# Antibody substitutions at the CutA interface

The target is the divalent-cation tolerance protein CutA from a Myxococcales bacterium.

Target sequence: MRIILSTHPTENAHSFAEQLVNEGLAGCIQVQERATSIYRWQGATHREVESLLTIKTPTEMVSKLRTRFLELHPYEVPEFLPLSVDETLANQTYLDWLRGLDSNTG

Starting antibody Fv, numbered sequentially along each chain: VH: EVQLVESGGGLVQPGGSLRLSCAASGYTLTIGRVNWVRQAPGKGLEWVGWILVSFDFPTYAADFKRRFTFSLDTSKSTAYLQMNSLRAEDTAVYYCAKRTDEFKSDRQYFDVWGQGTLVTVSS VL: DIQMTQSPSSLSASVGDRVTITCSASQDIKKHLNWYQQKPGKAPKVLIYFADKLQSGVPSRFSGSGSGTDFTLTISSLQPEDFATYYCQQAFGPPFTFGQGTKVEIK

This is the structural model for those sequences.
Amino acid sequence: MRIILSTHPTENAHSFAEQLVNEGLAGCIQVQERATSIYRWQGATHREVESLLTIKTPTEMVSKLRTRFLELHPYEVPEFLPLSVDETLANQTYLDWLRGLDSNTG
Amino acid sequence: EVQLVESGGGLVQPGGSLRLSCAASGYTLTIGRVNWVRQAPGKGLEWVGWILVSFDFPTYAADFKRRFTFSLDTSKSTAYLQMNSLRAEDTAVYYCAKRTDEFKSDRQYFDVWGQGTLVTVSS
Amino acid sequence: DIQMTQSPSSLSASVGDRVTITCSASQDIKKHLNWYQQKPGKAPKVLIYFADKLQSGVPSRFSGSGSGTDFTLTISSLQPEDFATYYCQQAFGPPFTFGQGTKVEIK
Repeated sequence: MRIILSTHPTENAHSFAEQLVNEGLAGCIQVQERATSIYRWQGATHREVESLLTIKTPTEMVSKLRTRFLELHPYEVPEFLPLSVDETLANQTYLDWLRGLDSNTG
Repeated sequence: EVQLVESGGGLVQPGGSLRLSCAASGYTLTIGRVNWVRQAPGKGLEWVGWILVSFDFPTYAADFKRRFTFSLDTSKSTAYLQMNSLRAEDTAVYYCAKRTDEFKSDRQYFDVWGQGTLVTVSS
Repeated sequence: DIQMTQSPSSLSASVGDRVTITCSASQDIKKHLNWYQQKPGKAPKVLIYFADKLQSGVPSRFSGSGSGTDFTLTISSLQPEDFATYYCQQAFGPPFTFGQGTKVEIK
């Protein structure tokens, strides 16, 4: 089980998330709009409003997810940060639900 | 100032192969998308595909997916287009093009173009 | 793939004329539409991006409008250097398809 931290321009953040879920690549994606990202680029501090994505998917799906994510994502440096999940302490019913996406990927 | 220079065009027989180069100058190629666009003589513009530099990740238009391969050599700030199994209809001027880099933009347009390199596929 | 249809394919105009070129997308592309100018033997040059944003260094006689599926490039008063071929391009998603082009010629 992996959690992928990512961002997306707000205009299409919901449709991007829906597409990945509908294609069976993620069990759940939480979209938080109106996040302010503060970062340095080319010697300046930038302030950008965008959406945060929390993508939840089985570990075996991450490679397919990454391929499709990179095909669809508009940014030149898209954020794709996989995190491990401690499954022994997790809610097993929730994890079983997330894993069911492979049996229903169609 | 970001500049792109294509090279490697020439005359090649049908079924042959050719590798084009797109050298970036004025900065180091580290992010963005290098696009390949071609134009057959007297015809319009056709997008061939791009490579996302930060992930070394290519995307191809369907007609080119099997015969063309994009790659990068970031140590030389150069993108490559490997063309295989060339056909007469591949005769065109090949451009590389990109947007001036921006870290978090979803707007794609090509404000930097090379001058093109001619590929002629003829028996 | 998103198909882009330009109209007209060519036109003849005089210096000082108002010129209008249209571009239609086969699906909703919001405002992700660019306009390029190309002169013979030269690479294309972007004029307008995101439907209506004027590229730096491009004269203000060029303007773009539209959203969704129908877009327009306008040259308010044609100048001698504006005789060229014009292309629209959708930038909504790959493949980033171009229109067939519109050649603007001297009348």

All structures and changes in binding described here are predictions, not measurements.

## The Tyr39–Trp41 strand and the Leu70 helix

Variant 1 is heavy-chain Phe57→Lys/Phe103→Pro/Ser105→Thr. Phe57 starts against target Thr67, Leu70 and Glu71, Phe103 covers Tyr39, Trp41 and Val77, and Ser105 grazes Pro74 and Tyr75. The variant ranks higher and becomes the baseline. Lys57 forms a salt bridge with Glu71, Pro103 stays on the aromatic pair, and heavy-chain Glu102 gains a hydrogen bond to Tyr39. Charge pairing and a reshaped loop may both help, but their effects cannot be separated.

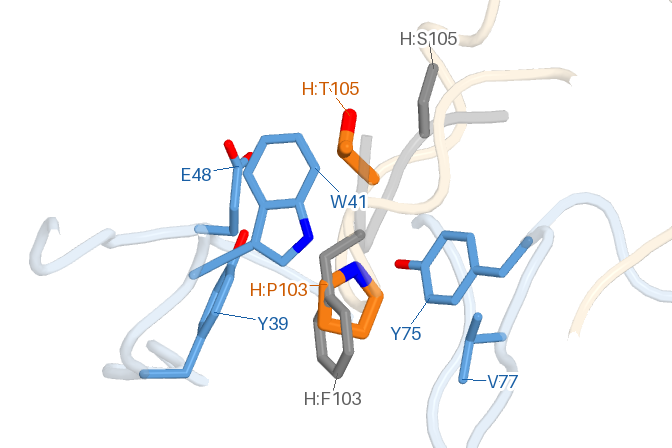
Heavy-chain Phe103→Pro/Ser105→Thr, with old side chains gray, new ones orange, and target residues including Tyr39 and Trp41 blue. The close-ups each come from a single predicted structure, whose polar contacts are dashed; the description keeps to bonds found in a majority of the models.

Variant 2 combines heavy-chain Arg33→His/Pro103→Leu with light-chain Lys30→Tyr. Arg33 pairs with target Glu76 and hydrogen-bonds to the Leu70 backbone, Pro103 rests on Tyr39 and Trp41, and Lys30 pairs with Glu11. Predicted binding is far weaker, so the baseline stands. The complex cannot be modelled reliably, which leaves the loss of salt bridges as only a possible explanation.

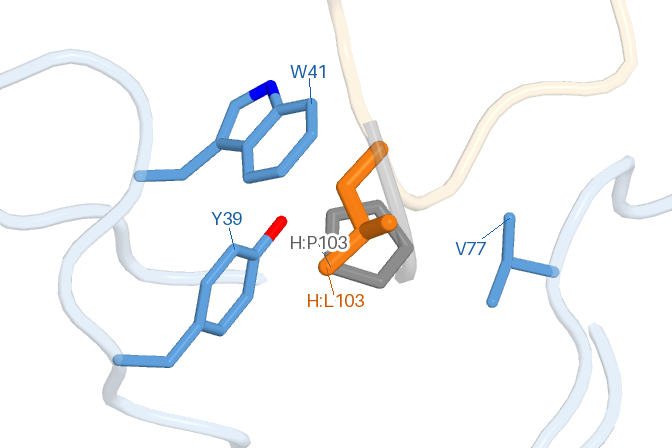
Heavy-chain Pro103→Leu beside target Tyr39, Trp41 and Val77.

Variant 3, heavy-chain Phe55→Leu, replaces a CDR-H2 ring lying against target Arg66 and Leu70. It is a predicted gain and is carried forward. Leu55 contacts Thr67 and Leu70, while heavy-chain Arg33 adds a hydrogen bond to the target His73 backbone. The smaller, branched side chain probably fits the helix surface better.

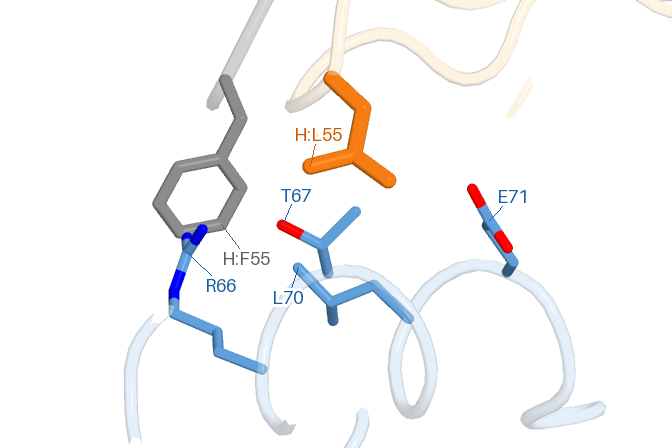
Heavy-chain Phe55→Leu beside target Arg66, Thr67 and Leu70.

## The Glu76 loop and its surroundings

Variant 4 is heavy-chain Arg33→His/Ser54→His/Arg107→Thr. Arg33 holds target Glu76 and the backbone of Leu70 and His73, Ser54 brushes Leu70, and Arg107 pairs with Glu48. It ranks lower and is dropped. His54 rests on Leu70 and His33 hydrogen-bonds to Glu76, but the arginines' salt bridges disappear, as does the bond from light-chain His32 to target Glu11. Removing positive charge near Glu76 may be part of the cost.

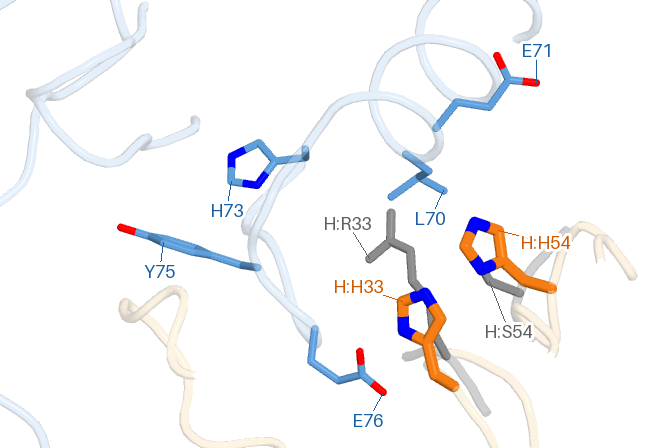
Heavy-chain Arg33→His/Ser54→His near target Leu70, His73 and Glu76.

Variant 5 makes heavy-chain Leu52→Tyr/Arg99→Phe/Lys104→Thr. Leu52 hardly reaches the target helix, Arg99 pairs with Glu76, and Lys104 bridges Glu50 and Glu79 while contacting Thr7, Ser37 and Tyr39. The predicted loss is large, and nothing is kept. Tyr52 meets Leu70, Phe99 lies against Glu76, and Thr104 hydrogen-bonds to Tyr39. These neutral contacts apparently do not make up for the lost reach and bonding among the target's glutamates.

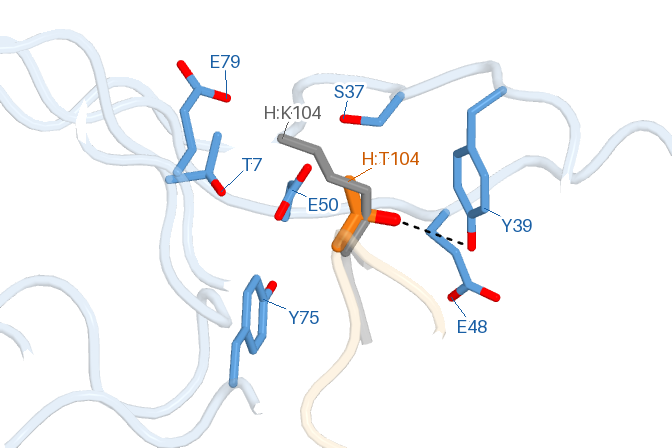
Heavy-chain Lys104→Thr among target Ser37, Tyr39, Glu50 and Glu79.

Variant 6, heavy-chain Asp101→Phe, changes a CDR-H3 residue that touches target Trp41. Predicted binding is stronger, and Phe101 joins the baseline. The ring settles against target Glu76 and Val77, although heavy-chain Arg33 loses its bond to target His73. Covering the valine and removing a negative charge near an acidic loop are both plausible benefits.

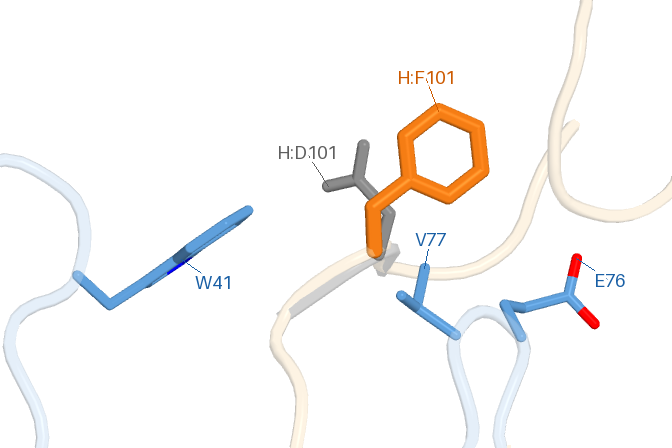
Heavy-chain Asp101→Phe with target Trp41, Glu76 and Val77.

Variant 7 is heavy-chain Arg99→Lys, where the arginine forms a salt bridge with target Glu76. The ranking is essentially unchanged, and Arg99 stays. Lys99 still touches Glu76 but makes no salt bridge, suggesting that this pairing is dispensable, at least while a positive charge remains nearby.

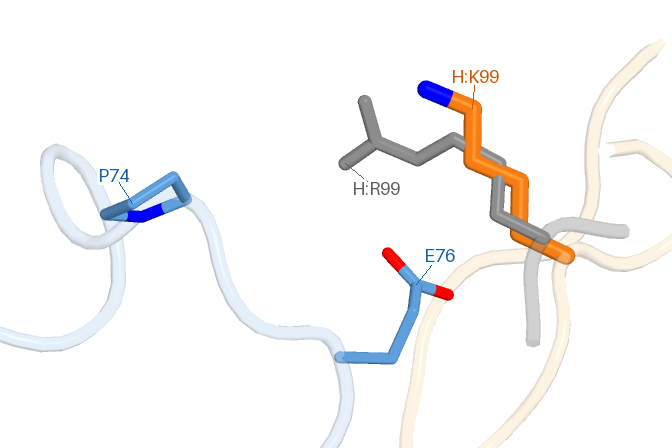
Heavy-chain Arg99→Lys near target Pro74 and Glu76.

## The Glu48–Glu50 strand and adjoining contacts

Variant 8 is heavy-chain Ser54→Asp/Lys104→His/Arg107→His. Ser54 skims target Leu70, Lys104 pairs with Glu50 and Glu79, and Arg107 pairs with Glu48. The combination is superior by the score and becomes the baseline. Asp54 contacts Leu70 and forms a salt bridge with target Arg66. His104 lies against Ser37 and Tyr39 and hydrogen-bonds to Glu50, while His107 scarcely reaches Glu48. The old salt bridges thus seem replaceable, perhaps because a polar ring suits the strand surface, though no substitution is isolated here.

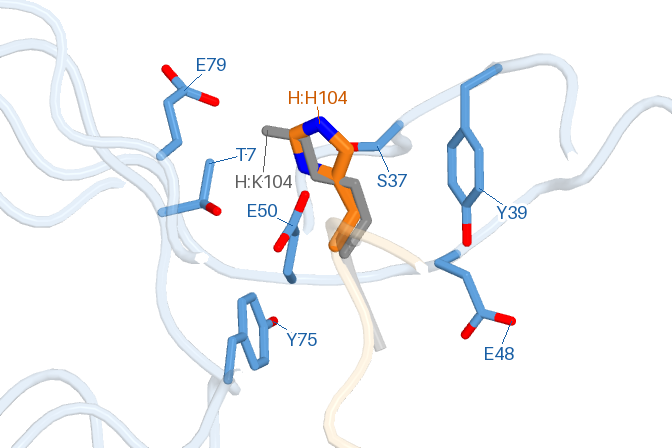
Heavy-chain Lys104→His among target Ser37, Tyr39, Glu50 and Glu79.

Variant 9, heavy-chain Glu102→Asp, shortens a side chain that hydrogen-bonds to target Tyr39 and His46, touches Trp41 and sits near the like-charged Glu48. It is predicted to be harmless but no better, so Glu102 remains. Asp102 keeps the Tyr39 and Trp41 contacts and loses the His46 bond. Less repulsion from Glu48 may offset that loss.

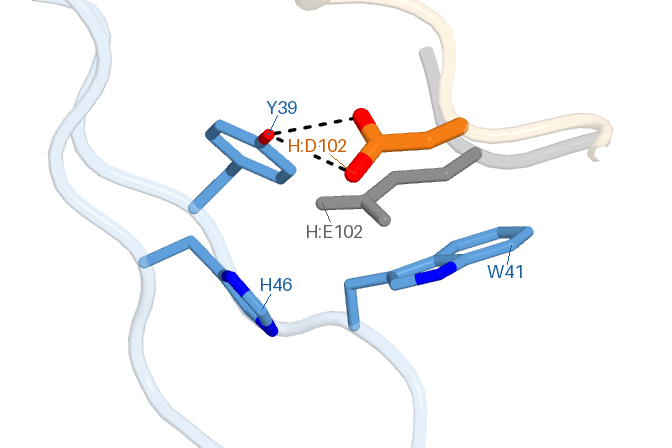
Heavy-chain Glu102→Asp beside target Tyr39, Trp41 and His46.

Variant 10 makes heavy-chain Arg33→Tyr/His104→Asn/Thr105→Leu. Arg33 links target Glu76 and the Leu70 backbone, His104 bonds to Glu50, and Thr105 leans on Glu48. It ranks far lower and is discarded. Asn104 reproduces the histidine's contacts, but Leu105 only grazes the target, and Tyr33 touches Glu76 without the salt bridge or the Leu70 bond. The contacts point toward positions 33 and 105, without proving either responsible.

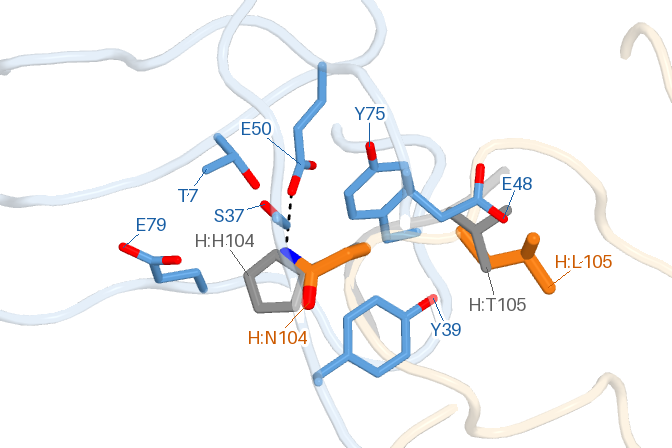
Heavy-chain His104→Asn/Thr105→Leu near target Tyr39, Glu48, Glu50 and Tyr75.

Variant 11 is heavy-chain Ile31→Leu/Arg33→Gly/Asp106→Tyr. Ile31 brushes target Val77, Arg33 holds Glu76 and Leu70, and Asp106 sits against Pro9 and Tyr75. The set is predicted to be very harmful and is not kept. No trustworthy bound arrangement emerges, so the new contacts are unknown. Glycine removes the charged side chain altogether, and tyrosine might crowd the space by Pro9.

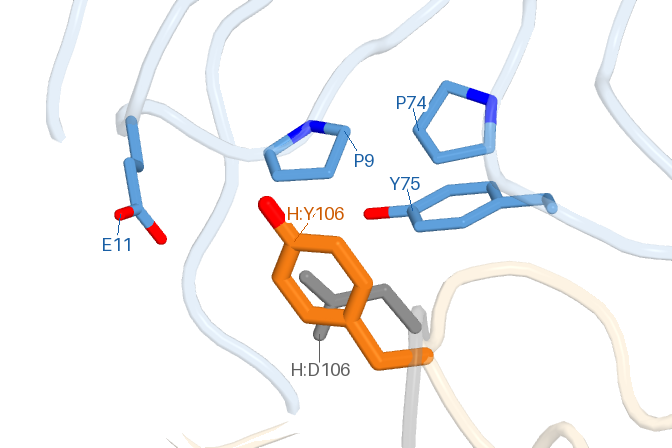
Heavy-chain Asp106→Tyr with target Pro9, Glu11, Pro74 and Tyr75.

Variant 12 makes heavy-chain Asp54→Val/Leu55→Trp/His104→Leu. Asp54 pairs with target Arg66, Leu55 covers Thr67 and Leu70, and His104 hydrogen-bonds to Glu50. Predicted binding is much weaker, leaving the baseline in place. The hydrophobic replacements touch much the same surfaces, but the bonds to Arg66 and Glu50 vanish. Leu104 may cover a carboxylate without offering it a partner, and Trp55 may be too bulky for the helix.

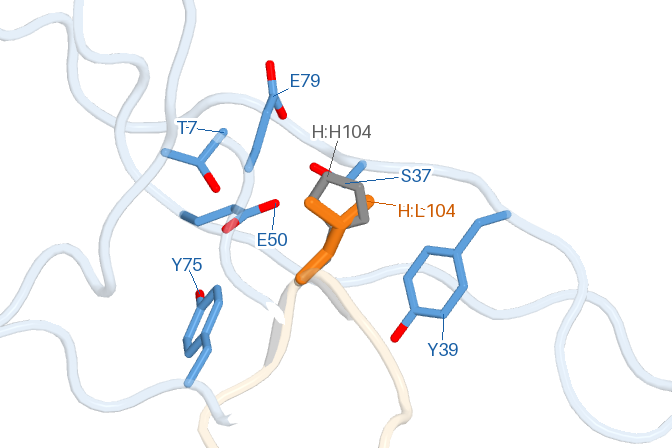
Heavy-chain His104→Leu beside target Ser37, Tyr39 and Glu50.

Variant 13 is heavy-chain Asp54→Ser/Glu102→Ser/His104→Lys. Asp54 engages target Arg66, Glu102 bonds to Tyr39 and His46, and His104 bonds to Glu50. It is inferior by the score and is set aside. Lys104 recovers its salt bridges with Glu50 and Glu79, but Ser54 only skims Leu70 and Ser102 retains just a Trp41 contact. The restored charge pairs apparently cannot compensate for what the three original side chains supply.

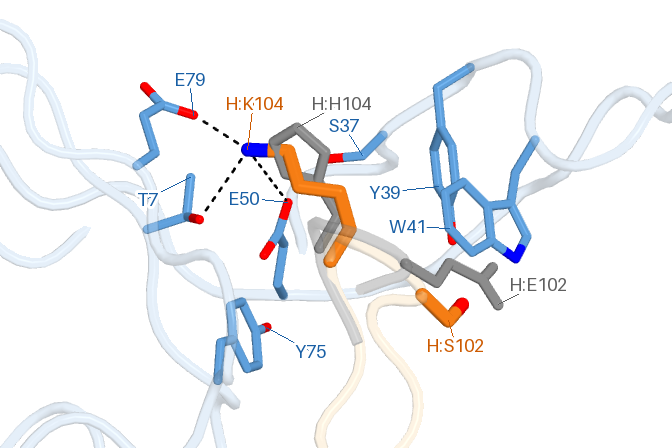
Heavy-chain Glu102→Ser/His104→Lys near target Tyr39, Trp41, Glu50 and Glu79.

## The stretch from Arg66 to Val77

Variant 14, heavy-chain Ile31→Tyr, alters a CDR-H1 residue in marginal contact with target Val77. Predicted binding holds level, and Ile31 is retained. The tyrosine makes fuller contact with Val77, but that extra packing seems to count for little.

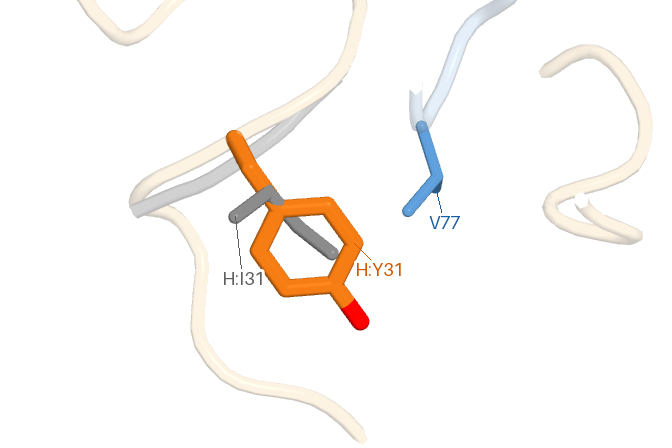
Heavy-chain Ile31→Tyr beside target Val77.

Variant 15, heavy-chain Ile31→Gln, puts a polar group at the same glancing contact with target Val77. It ranks about the same and is not adopted. Glutamine also only brushes the valine, consistent with a tolerant position at the edge of the interface.

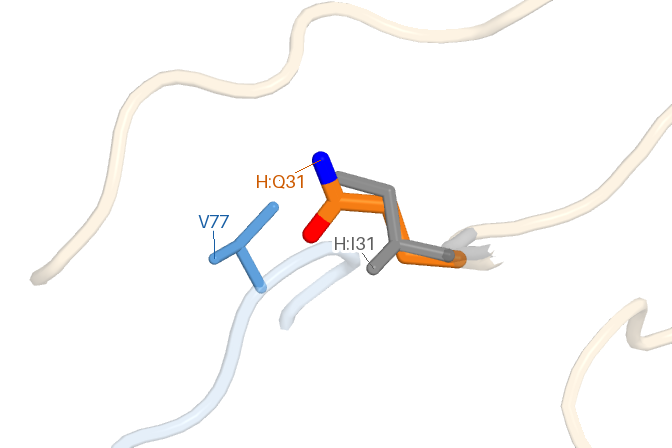
Heavy-chain Ile31→Gln beside target Val77.

Variant 16 is heavy-chain Asp54→Gln, where the aspartate pairs with target Arg66 and touches Leu70. There is no clear predicted gain or loss, so Asp54 stays. Gln54 keeps the Leu70 contact without the salt bridge, which argues against that bridge alone explaining variants 8, 12 or 13.

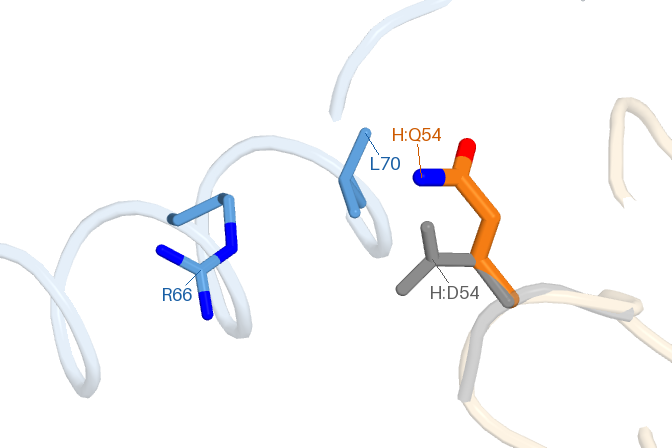
Heavy-chain Asp54→Gln with target Arg66 and Leu70.

Variant 17, heavy-chain Arg33→Lys, changes the residue that pairs with target Glu76 and bonds to the Leu70 backbone. The substitution is predicted to be neutral, and the baseline keeps arginine. Lys33 loses the Leu70 bond but preserves the Glu76 salt bridge. Since every variant with histidine, tyrosine or glycine here ranks lower, positive charge looks like the important feature, although those variants all carry other substitutions.

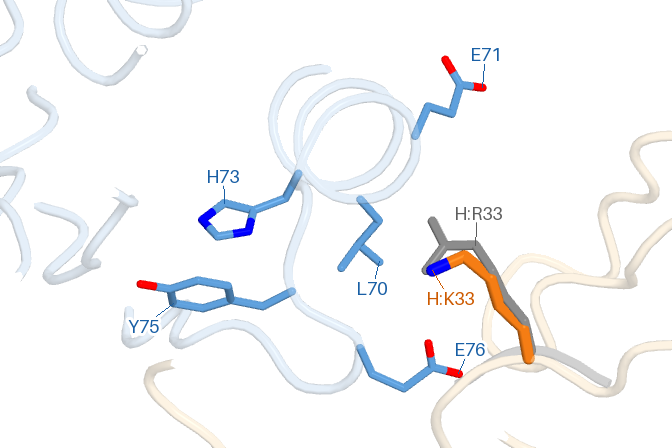
Heavy-chain Arg33→Lys near target Leu70, His73 and Glu76.

## The whole interface

The best design is variant 8, which ranks far above the start and has a confidently modelled interface. It carries heavy-chain Ser54→Asp/Phe55→Leu/Phe57→Lys/Asp101→Phe/Phe103→Pro/Lys104→His/Ser105→Thr/Arg107→His, with the light chain unchanged.

Final sequence: VH: EVQLVESGGGLVQPGGSLRLSCAASGYTLTIGRVNWVRQAPGKGLEWVGWILVDLDKPTYAADFKRRFTFSLDTSKSTAYLQMNSLRAEDTAVYYCAKRTFEPHTDHQYFDVWGQGTLVTVSS VL: DIQMTQSPSSLSASVGDRVTITCSASQDIKKHLNWYQQKPGKAPKVLIYFADKLQSGVPSRFSGSGSGTDFTLTISSLQPEDFATYYCQQAFGPPFTFGQGTKVEIK

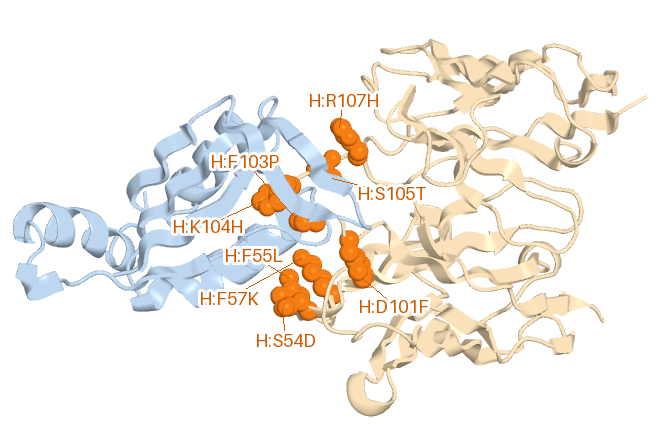
The final complex, with CutA pale blue, the antibody pale orange, and side chains that differ from the start as orange spheres.

Against this largely acidic site, the predictions favor well-placed positive charges: arginine or lysine at heavy-chain 33 and 99 facing target Glu76 and, less firmly, lysines at heavy-chain 57 and light-chain 30 facing Glu71 and Glu11. They also favor fitted hydrophobic contacts, with heavy-chain Leu55 on target Thr67 and Leu70 and heavy-chain Phe101 on Val77. These two are the only substitutions predicted to help in isolation.

Along the target strands, the favored heavy-chain loop has glutamate or aspartate at 102 bonding to Tyr39, proline at 103 against Trp41, and histidine at 104 bonding to Glu50, though support for the last two comes only from combined substitutions. Heavy-chain 31 is permissive, and 54 accepts aspartate or glutamine against target Leu70. The predictions disfavor an aromatic ring at heavy-chain 55, along with combinations that remove the positive charge at heavy-chain 33 or leave target Glu50 without a polar partner.